Researcher: The target is a stress-response A/B barrel domain-containing protein from Clostridiaceae.

Target sequence: MYTHVVLFRVKDPKDASTVAEVLRSMEGQIPELQGLEVGLNDISSQRNYDVVLITRFLSKEEMQRYQVSAYHQEQVLQRIRPLIAMSAAGDFPSA

Starting antibody Fv, each chain numbered sequentially: VH: QVQLQQWGAGLLKPSETLSLTCGVYGESVIGQSWSWVRQPPGKRLEWIGEIYQPRVTFYHPSLKSRVTISLDMSKNQFSLNLTSVTAADTAVYFCARVPEDGPWGLGPWGQGTLVTVSS VL: DIQMTQSPSFVSASVGDRVTITCRASQGSSYVLAWYQQKPGKAPKLVIYAHDNLQSGVPSRFSGSGSGTEFTLTISSLQPEDFATYYCQHDYNYLSFGQGTKLEIK

Predicted starting complex, target first:
Amino acid sequence: MYTHVVLFRVKDPKDASTVAEVLRSMEGQIPELQGLEVGLNDISSQRNYDVVLITRFLSKEEMQRYQVSAYHQEQVLQRIRPLIAMSAAGDFPSA
Amino acid sequence: QVQLQQWGAGLLKPSETLSLTCGVYGESVIGQSWSWVRQPPGKRLEWIGEIYQPRVTFYHPSLKSRVTISLDMSKNQFSLNLTSVTAADTAVYFCARVPEDGPWGLGPWGQGTLVTVSS
Amino acid sequence: DIQMTQSPSFVSASVGDRVTITCRASQGSSYVLAWYQQKPGKAPKLVIYAHDNLQSGVPSRFSGSGSGTEFTLTISSLQPEDFATYYCQHDYNYLSFGQGTKLEIK
């Protein structure tokens, strides 16, 4: 398995739920996507981000295909990029 | 060290299409966002739009109906097309790199191309 | 739409002077703000990013500050090479630039 985690900070706090909804919309839409979890931050801290994305794949190659897939680009990135102030990512082989 | 170099025709007649290309050296066009910004003579900088991997585009609302920004991954380039130009489109046009992980400011920039639309 | 207003539009100052340029957003929300220096015939050069972070290679006499709707760029001891036009840039929905501040050296 291969895991791709992204933390998002939104430009406007009210948009965090919209970003989460758009990310959740990937369920069942992208063949390479084996697992999907989206969380809204629940702890107020300077170091915390607003939305957490956890995605799972069979391999690194499949994660890379997900990133350039039509759904991810046209239905996710097109809608969330204008709302995102900053992001951080972690990519690792996993069980 | 990332460097941007741009080229394209600088003299147009009204109704023609402006077409500019920016070559990216020192990194892949994949993984960052790429922008076009223009500056009419004596006026402020105006953001035109940006592109991230080959289908995600964002355009200034005032230009959206006329503008297309495209990636060419095989040549490591991105381009600007602006249709139906008028004298109001006369400006110096710049390409610029946009950091993907946050709004850390634009740069590096291309050298600029003066595009003049005759009246 | 967020409008960016810079003040002053023009500064005439001597070498060694302290110069402050202000950028104000039209609304109370603010995200990342950047400052650019542009010399005649050249592309803009990033000076400050994330409102108060000095870009690599920029002299330490440049500094940024501010929050909310008001931000400043300060040059603590003006040098001859600082003659330029300075632009603030704000990212809210789409990028917006201030109208610029032209800095002339007496």
């Amino acid at each position: 398995m291969y895991t791709h985690v992204v933390l998002f900070r939104v430009k406007d706090p009210k948009d965090a739920s919209t970003v989460a909804e758009v990310l959740r919309s990937m369920e069942g839409q992208i063949p390479e996507l084996q697992g999907l979890e989206v969380g809204l931050n629940d702890i107020s801290s300077q170091r915390n981000y607003d939305v957490v994305l956890i995605t799972r794949f069979l391999s690194k190659e499949e994660m890379q295909r997900y990133q350039v897939s039509a759904y991810h680009q046209e239905q996710v990135l097109q809608r969330i990029r204008p709302l995102i102030a900053m992001s951080a990512a972690g990519d690792f082989p996993s069980a | 060290q990332v460097q941007l170099q741009q080229w394209g025709a600088g003299l147009l007649k009204p109704s023609e299409t402006l077409s500019l290309t920016c070559g990216v050296y020192g990194e892949s066009v994949i993984g960052q966002s790429w922008s076009w910004v223009r500056q009419p003579p004596g006026k402020r900088l105006e953001w035109i739009g940006e592109i991230y991997q080959p289908r995600v585009t964002f355009y200034h609302p005032s230009l959206k109906s006329r503008v297309t920004i495209s990636l060419d991954m095989s040549k490591n380039q991105f381009s600007l097309n602006l249709t139906s130009v008028t004298a109001a489109d006369t400006a110096v046009y710049f390409c610029a790199r946009v950091p993907e992980d946050g709004p850390w400011g634009l740069g590096p920039w291309g050298q600029g191309t003066l595009v003049t639309v005759s009246s | 739409d967020i409008q960016m207003t810079q003040s002053p539009s023009f500064v005439s100052a001597s070498v060694g002077d302290r110069v402050t340029i202000t950028c104000r957003a039209s609304q109370g929300s603010s995200y990342v703000l950047a400052w650019y220096q542009q010399k005649p015939g050249k592309a803009p050069k990033l000076v400050i990013y994330a409102h108060d972070n000095l870009q690599s290679g920029v002299p330490s006499r440049f500094s940024g500050s501010g929050s909310g709707t008001e931000f400043t760029l300060t040059i603590s001891s003006l040098q001859p090479e600082d003659f330029a036009t300075y632009y603030c840039q704000h990212d809210y929905n789409y990028l917006s630039f201030g109208q610029g501040t032209k800095l002339e050296i007496k």

Modeller: All structures and effects of edits here are inferred from computation, not measured.

Researcher: In the first round, heavy p.Arg55Phe replaces a CDR-H2 arginine that forms a salt bridge with target Glu74 and a backbone hydrogen bond to Gln73. Is it deleterious to binding?

Modeller: Yes, it is predicted to be deleterious, and no reliable binding pose emerges. Phenylalanine probably suits this polar helix surface poorly, since its side chain offers neither charge nor hydrogen bonds.

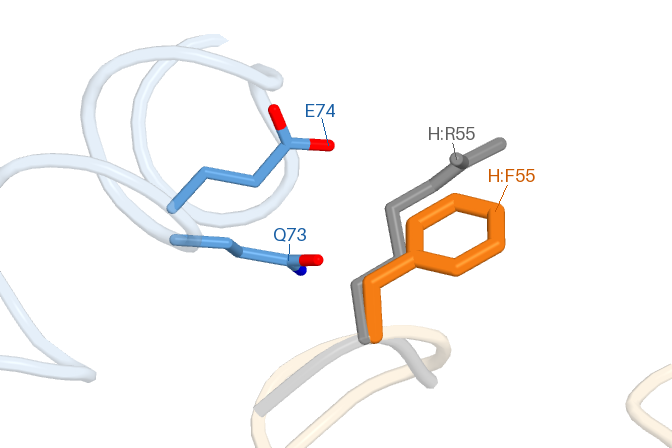
Heavy p.Arg55Phe beside target Gln73 and Glu74, with the old side chain gray, the new one orange and target residues blue. Only one of the repeated predictions is pictured each time, with dashes for its possible hydrogen bonds; a bond that most other predictions lack is treated as absent in the text.

Researcher: Light Tyr92, in CDR-L3, only grazes target Asp12. Is light p.Tyr92Leu favourable?

Modeller: It is predicted to be neutral. The leucine rests against target Lys11, and both it and light Asp91 make backbone hydrogen bonds to that residue. These contacts bring no clear gain, so the parent sequence stays.

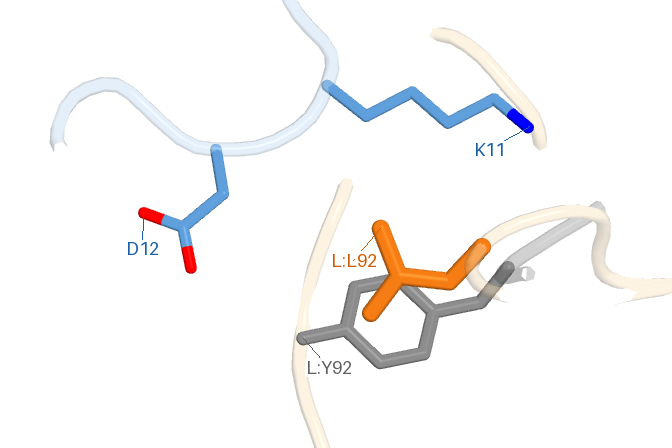
Light p.Tyr92Leu with target Lys11 and Asp12.

Researcher: Heavy Gln53 brushes target Gln67, Val68 and Gln73, while heavy Glu100, in CDR-H3, forms a salt bridge with target Arg81. Does heavy p.Gln53His/p.Glu100Asp reduce binding?

Modeller: No, it increases predicted binding, and both edits enter the parent sequence. The histidine only skims target Gln73, and the shorter aspartate gives up the salt bridge, hardly reaching Arg81 or Ser87. The contacts don't explain the gain, and neither edit can take the credit alone.

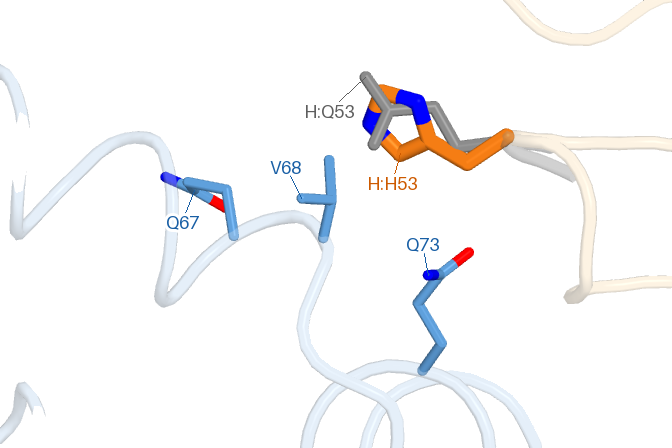
Heavy p.Gln53His with target Gln67, Val68 and Gln73.

Researcher: Is the binder improved by heavy p.Arg55Phe/p.Pro103Gly with light p.Tyr31Arg? Heavy Arg55 pairs with target Glu74, heavy Pro103 lies against target Met86, and light Tyr31, in CDR-L1, against target Ala85.

Modeller: It appears not; predicted binding worsens greatly, with no dependable pose. Losing heavy Arg55 is a plausible cause, though the other edits may contribute.

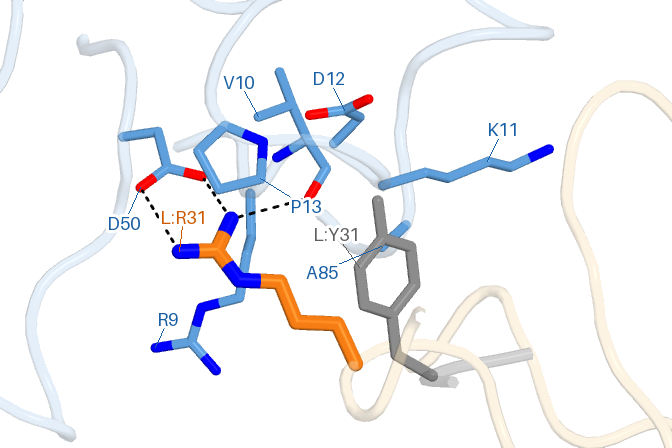
Light p.Tyr31Arg with target residues including Arg9, Asp50 and Ala85.

Researcher: Next is heavy p.Arg55Phe/p.Thr57Val with light p.Tyr31Arg. Besides the same arginine and tyrosine, it replaces heavy Thr57, whose backbone hydrogen-bonds to target Gln78. Is this deleterious?

Modeller: Yes, the prediction is worse, and again the pose is uncertain. Valine keeps threonine's branched shape without the hydroxyl, but its effect is hard to read alongside the phenylalanine.

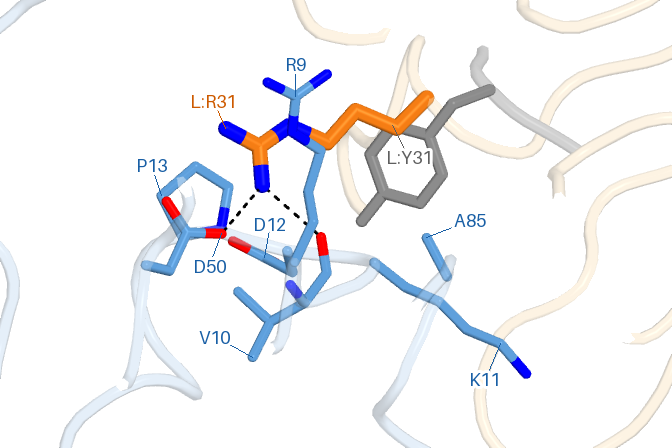
Light p.Tyr31Arg near target Arg9, Val10, Asp50 and Ala85.

Researcher: Is heavy p.His53Gln/p.Pro103Gly with light p.Tyr31Arg favourable? The outgoing residues lightly touch target Gln73, pack against Met86 and pack against Ala85, respectively.

Modeller: No, it is modelled as unfavourable. Heavy Gln53 hydrogen-bonds to target Gln73, and light Arg31 lies along target Arg9, bonds to the Val10 backbone and forms a salt bridge with Asp50. However, heavy Gly103 scarcely meets target Ala85, and heavy Asp101 loses its backbone bond with target Ser87. A looser CDR-H3 may outweigh the additions.

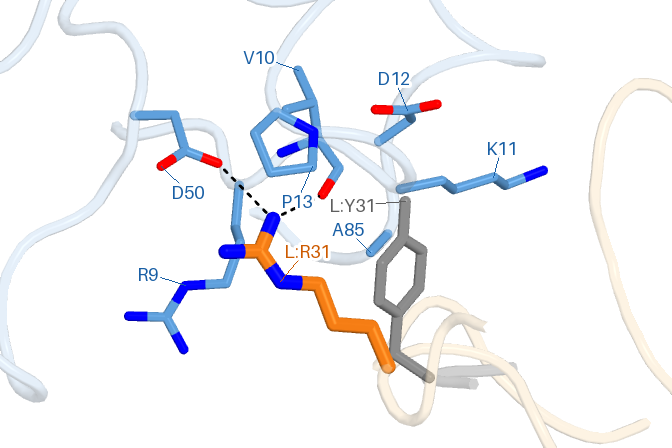
Light p.Tyr31Arg shown with target Arg9, Val10, Lys11 and Asp50.

Researcher: Does heavy p.Arg55Phe with just light p.Tyr31Arg reduce binding? The old residues contact target Glu74 and Ala85, respectively.

Modeller: Yes, it reduces predicted binding and leaves the pose unresolved. The light-chain arginine apparently cannot make up for phenylalanine at heavy position 55.

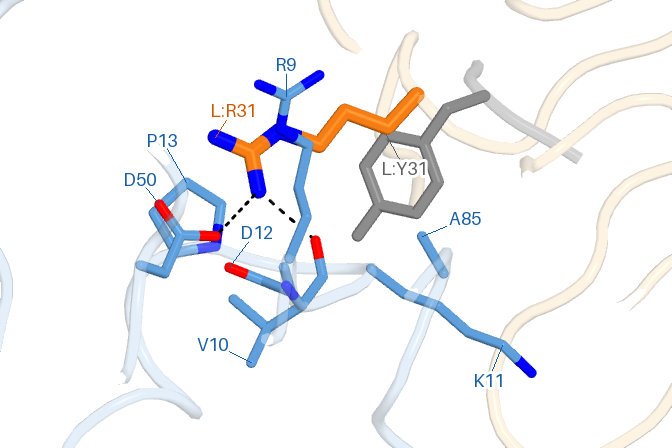
Light p.Tyr31Arg among target Arg9, Asp12, Asp50 and Ala85.

Researcher: Heavy Tyr52, in CDR-H2, packs against target Leu77 and Arg81. Is the binder improved by heavy p.Tyr52Leu?

Modeller: It appears not; computed binding falls sharply, and no trustworthy pose remains. Leucine is hydrophobic too, so this helix face probably needs the reach and flat surface of the ring.

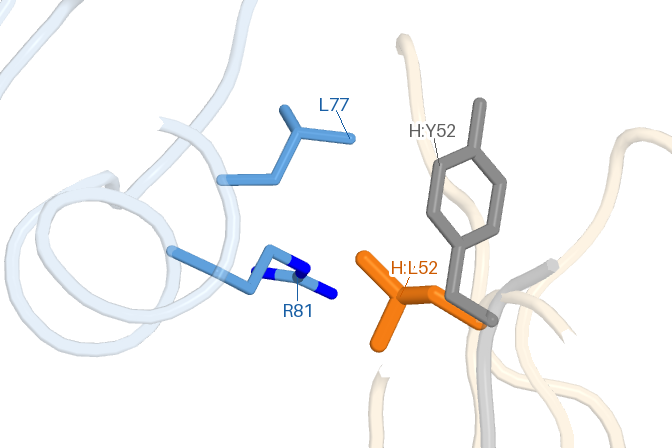
Heavy p.Tyr52Leu with target Leu77 and Arg81.

Researcher: Is heavy p.Tyr52Gln/p.His53Ser/p.Phe58Tyr deleterious? Alongside heavy Tyr52 on target Leu77 and Arg81, and heavy His53 near target Gln73, it changes heavy Phe58, which covers target Gln78, Arg81 and Pro82.

Modeller: Yes, severely so in the prediction, which finds no convincing pose. Losing the ring at heavy position 52 could suffice, as the leucine suggests, so the serine and the added hydroxyl cannot be judged.

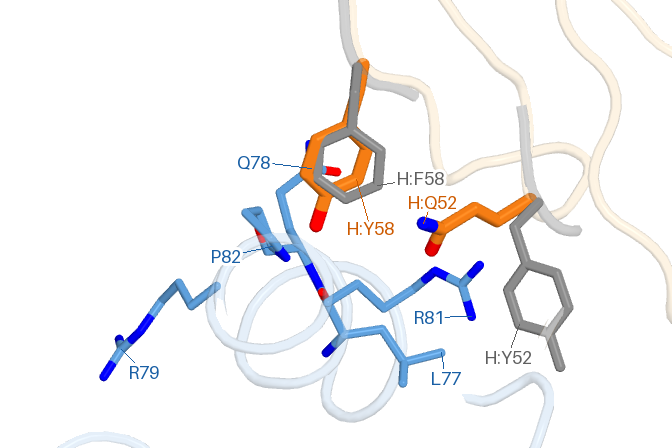
Heavy p.Tyr52Gln/p.Phe58Tyr laid onto the earlier design's pose, with target Leu77, Gln78, Arg81 and Pro82.

Researcher: Is heavy p.Arg55Phe/p.Thr57Val favourable by itself? These positions supply the salt bridge to target Glu74 and the backbone bond to Gln78.

Modeller: No, it is predicted to be highly unfavourable, without a settled pose. The same pair fares less badly with light p.Tyr31Arg, hinting that this arginine helps, though both poses are too uncertain to show how.

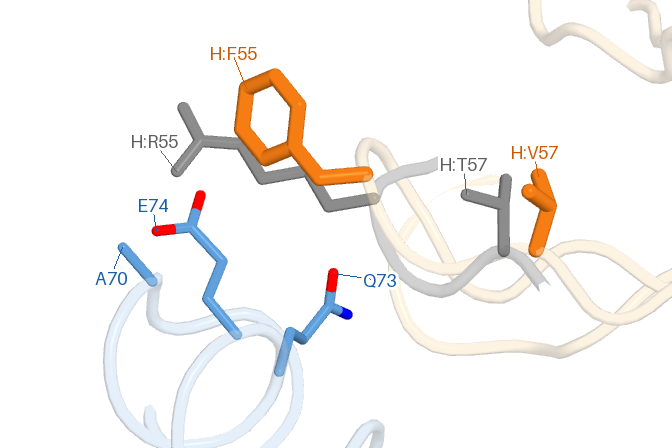
Heavy p.Arg55Phe/p.Thr57Val with target Ala70, Gln73 and Glu74.

Researcher: Heavy Val56 nestles against target Gln73, Leu77 and Gln78, heavy Thr57 bonds to target Gln78, and heavy Phe58 covers target Gln78, Arg81 and Pro82. Does heavy p.Val56Asn/p.Thr57Gln/p.Phe58Asp reduce binding?

Modeller: Yes, expected binding drops steeply, and the complex cannot be placed reliably. Aspartate near target Arg81 might look attractive, but these polar replacements together probably strip away the nonpolar surface that fits the helix.

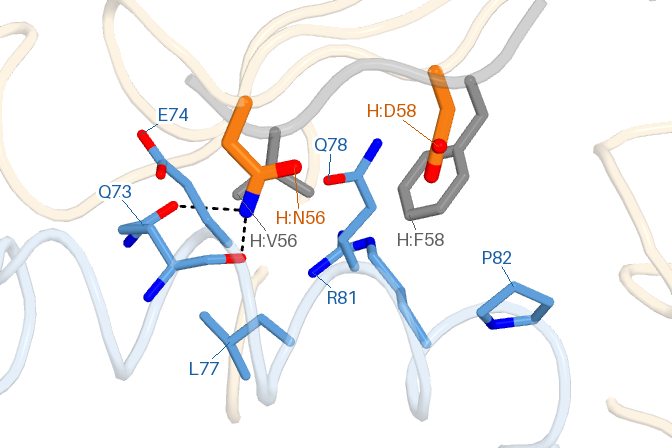
Heavy p.Val56Asn/p.Phe58Asp with target Gln73, Leu77, Gln78, Arg81 and Pro82.

Researcher: Is the binder improved by heavy p.Pro103Gly/p.Gly105Ser with light p.Tyr31Arg? Heavy Pro103 rests on target Met86, heavy Gly105 has no consistent contact, and light Tyr31 rests on target Ala85.

Modeller: It appears so; predicted binding improves, and all three edits join the parent sequence. Light Arg31 again reaches target Asp50 and the Val10 backbone, despite the nearby positive charge of Arg9. Heavy Gly103 pairs backbones with target Ala85, and heavy Asp100 takes over the Ser87 bond from heavy Asp101. Heavy Trp104 packs against target Arg81, which heavy Tyr52 leaves, and bonds to the Ile84 backbone.

CDR-H3 seems to settle differently along the target strand. Heavy Ser105 makes no steady contact but might shape the loop. Round six lacks that serine and also lacks heavy His53, so neither difference is isolated.

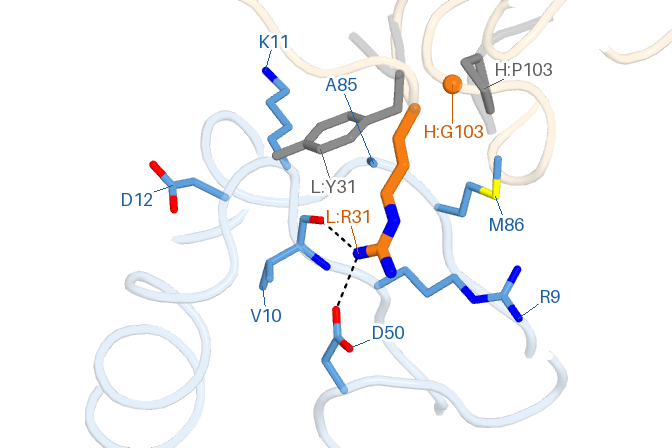
Heavy p.Pro103Gly and light p.Tyr31Arg with target Arg9, Val10, Asp50, Ala85 and Met86.

Researcher: Heavy Tyr52 now packs against target Leu77. Is heavy p.Tyr52Pro deleterious?

Modeller: Yes, it is predicted to be deleterious. Proline hardly reaches target Leu77, the Ser87 bond shifts back to heavy Asp101, and light Ser29 loses its packing against target Lys11. As with leucine and glutamine, a smaller side chain seems unable to replace the aromatic ring.

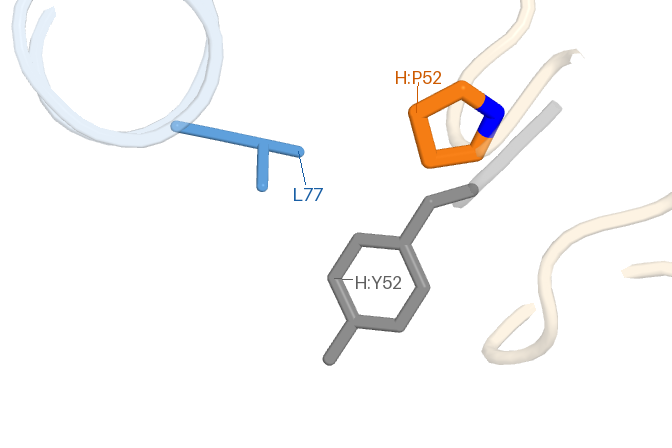
Heavy p.Tyr52Pro with target Leu77.

Researcher: Is heavy p.Ser33Asp/p.Asp100Glu/p.Trp104His favourable? Heavy Ser33, in CDR-H1, hydrogen-bonds to target Arg81, heavy Asp100 pairs backbones with target Ser87, and heavy Trp104 contacts target Lys11, Arg81 and Ile84.

Modeller: It is neither favourable nor harmful in the prediction, so the parent sequence stands. Both new acids form salt bridges with target Arg81, and the Ser87 bond survives, but the histidine only brushes Lys11 and Ala85. Better charge pairing may be offset by lost tryptophan packing.

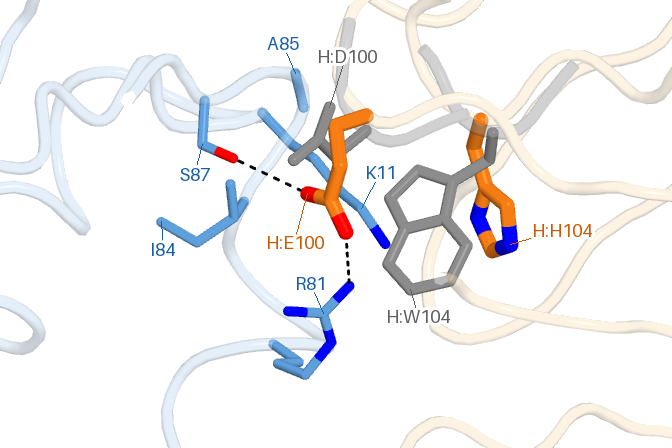
Heavy p.Asp100Glu/p.Trp104His with target Lys11, Arg81, Ile84, Ala85 and Ser87.

Researcher: Light Val32, in CDR-L1, sits against target Lys11 and Ala85. Does light p.Val32Leu reduce binding?

Modeller: Yes, it greatly reduces predicted binding. Leucine keeps only the contact with target Ala85. Farther away, heavy Arg55 loses its bonds to target Gln73 and Glu74, and heavy Asp100 its bond to target Ser87. The longer side chain may shift how the whole antibody sits.

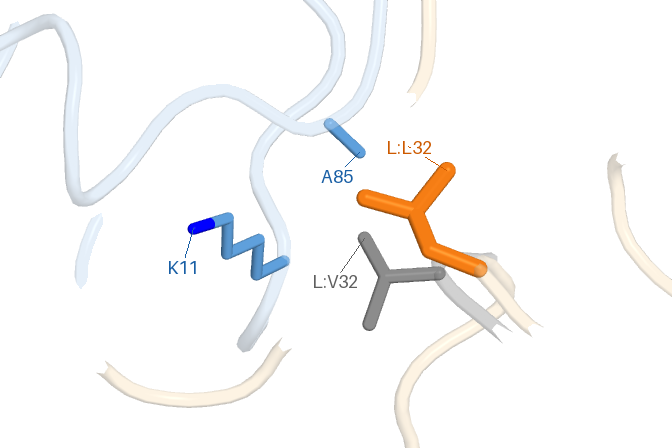
Light p.Val32Leu with target Lys11 and Ala85.

Researcher: Is the binder improved by heavy p.Val56Phe/p.Asp100Glu/p.Trp104Phe? The valine touches target Gln73, Leu77 and Gln78, the aspartate bonds to Ser87, and the tryptophan meets Lys11, Arg81 and Ile84.

Modeller: It appears not; modelled binding worsens. Heavy Phe56 packs toward target Arg81 instead of Gln73, while heavy Tyr52 loses target Leu77 and heavy Arg55 loses its bonds, suggesting crowding in CDR-H2. Heavy Glu100 makes only faint contact. Heavy Phe104 packs against target Arg81 and Ala85 but has no ring NH to offer the Ile84 backbone. Any of these could contribute.

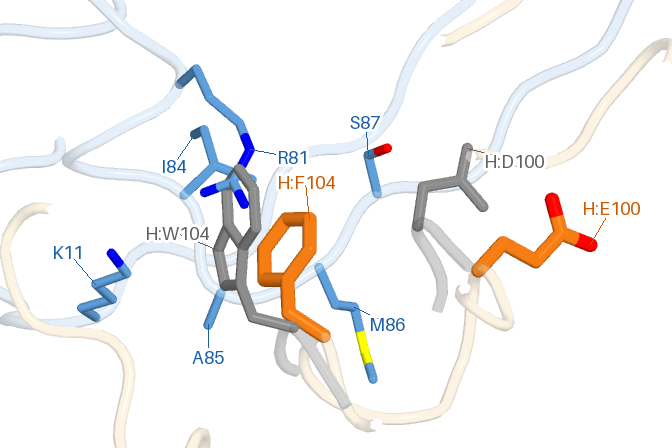
Heavy p.Asp100Glu/p.Trp104Phe with target Lys11, Arg81, Ile84, Met86 and Ser87.

Researcher: Is heavy p.Trp104Phe with light p.Arg31Phe deleterious? The tryptophan packs against target Lys11 and Arg81 and bonds to Ile84; the arginine engages Arg9, Val10, Asp50 and Ala85.

Modeller: Yes, the predicted loss is large, and no credible pose results. Both edits remove hydrogen-bond donors, and one removes the charge facing target Asp50. Nonpolar rings probably leave those partners unsatisfied, though the blame cannot be divided.

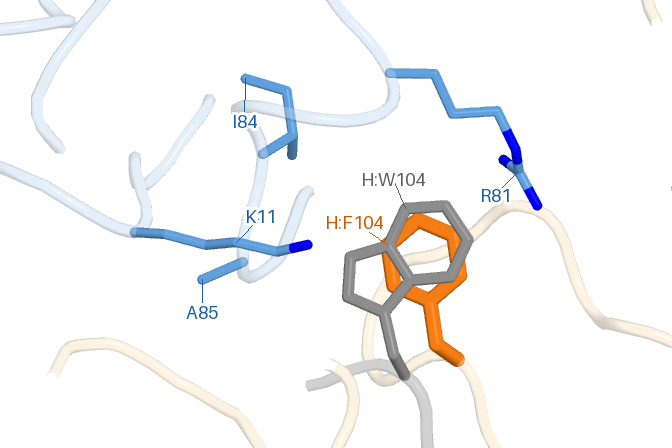
Heavy p.Trp104Phe with target Lys11, Arg81, Ile84 and Ala85.

Researcher: Heavy Pro54, in CDR-H2, only skims target Val68 and Gln73. Is heavy p.Pro54Ile favourable?

Modeller: Yes, it is predicted to be strongly favourable, and it is kept. Isoleucine packs against target Val68, while heavy His53 gains packing on target Leu77 and heavy Trp104 on target Ile84. Hydrophobic contact, perhaps helped by a backbone freed from proline, seems to outweigh the losses: heavy Arg55's salt bridge to target Glu74, heavy Thr57's bond to target Gln78 and heavy Gly103's bond to target Ala85.

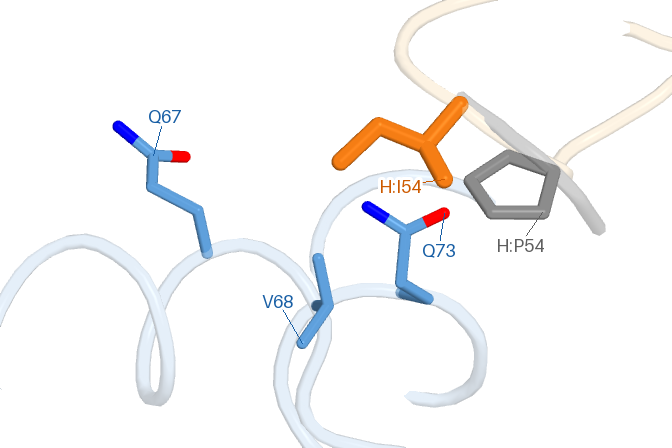
Heavy p.Pro54Ile with target Gln67, Val68 and Gln73.

Researcher: Which design comes out best overall?

Modeller: That one. It carries heavy p.Gln53His/p.Pro54Ile/p.Glu100Asp/p.Pro103Gly/p.Gly105Ser and light p.Tyr31Arg, and is predicted to bind far better than the start, with a confidently modelled interface.

Final sequence: VH: QVQLQQWGAGLLKPSETLSLTCGVYGESVIGQSWSWVRQPPGKRLEWIGEIYHIRVTFYHPSLKSRVTISLDMSKNQFSLNLTSVTAADTAVYFCARVPDDGGWSLGPWGQGTLVTVSS VL: DIQMTQSPSFVSASVGDRVTITCRASQGSSRVLAWYQQKPGKAPKLVIYAHDNLQSGVPSRFSGSGSGTEFTLTISSLQPEDFATYYCQHDYNYLSFGQGTKLEIK

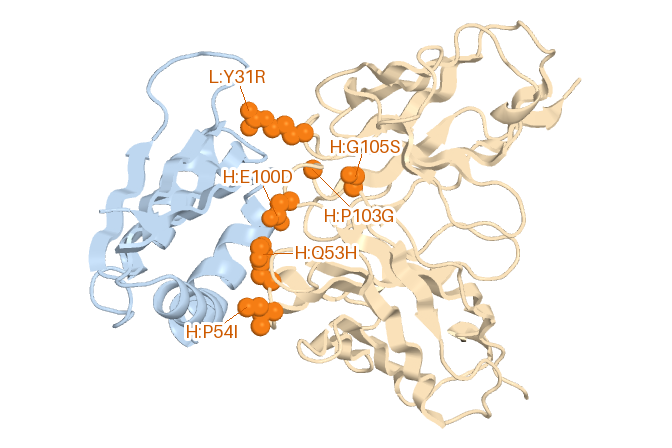
The whole final complex, with the target pale blue, the binder pale orange and side chains that differ from the start as orange spheres.

Researcher: What does this target want from a binder?

Modeller: The predictions favour close CDR-H2 packing along the target's helical surface: hydrophobic heavy Ile54 on target Val68, aromatic heavy Tyr52 and Phe58 across target Leu77 to Pro82, and compact heavy Val56 between them. They favour arginine over phenylalanine at heavy 55, perhaps for its hydrogen bonding, since it ends up bonded to the target Val68 backbone and the Glu74 salt bridge proves dispensable.

Target Arg81 is met by acidic heavy Glu50 and light Asp91, the latter also pairing with target Lys11. Along the strands, the favoured design has heavy Asp100 pairing backbones with target Ser87, heavy Trp104 packing and hydrogen-bonding at target Ile84, positive light Arg31 reaching target Asp50, and small light Val32 against target Lys11 and Ala85. Support for heavy Trp104 and light Arg31 comes from combined edits.

The predictions argue against removing the ring at heavy 52, lengthening light 32, making heavy 56 to 58 all polar, or putting phenylalanine at both heavy 104 and light 31. Extra salt bridges to target Arg81 bring no predicted gain when they come at the expense of packing.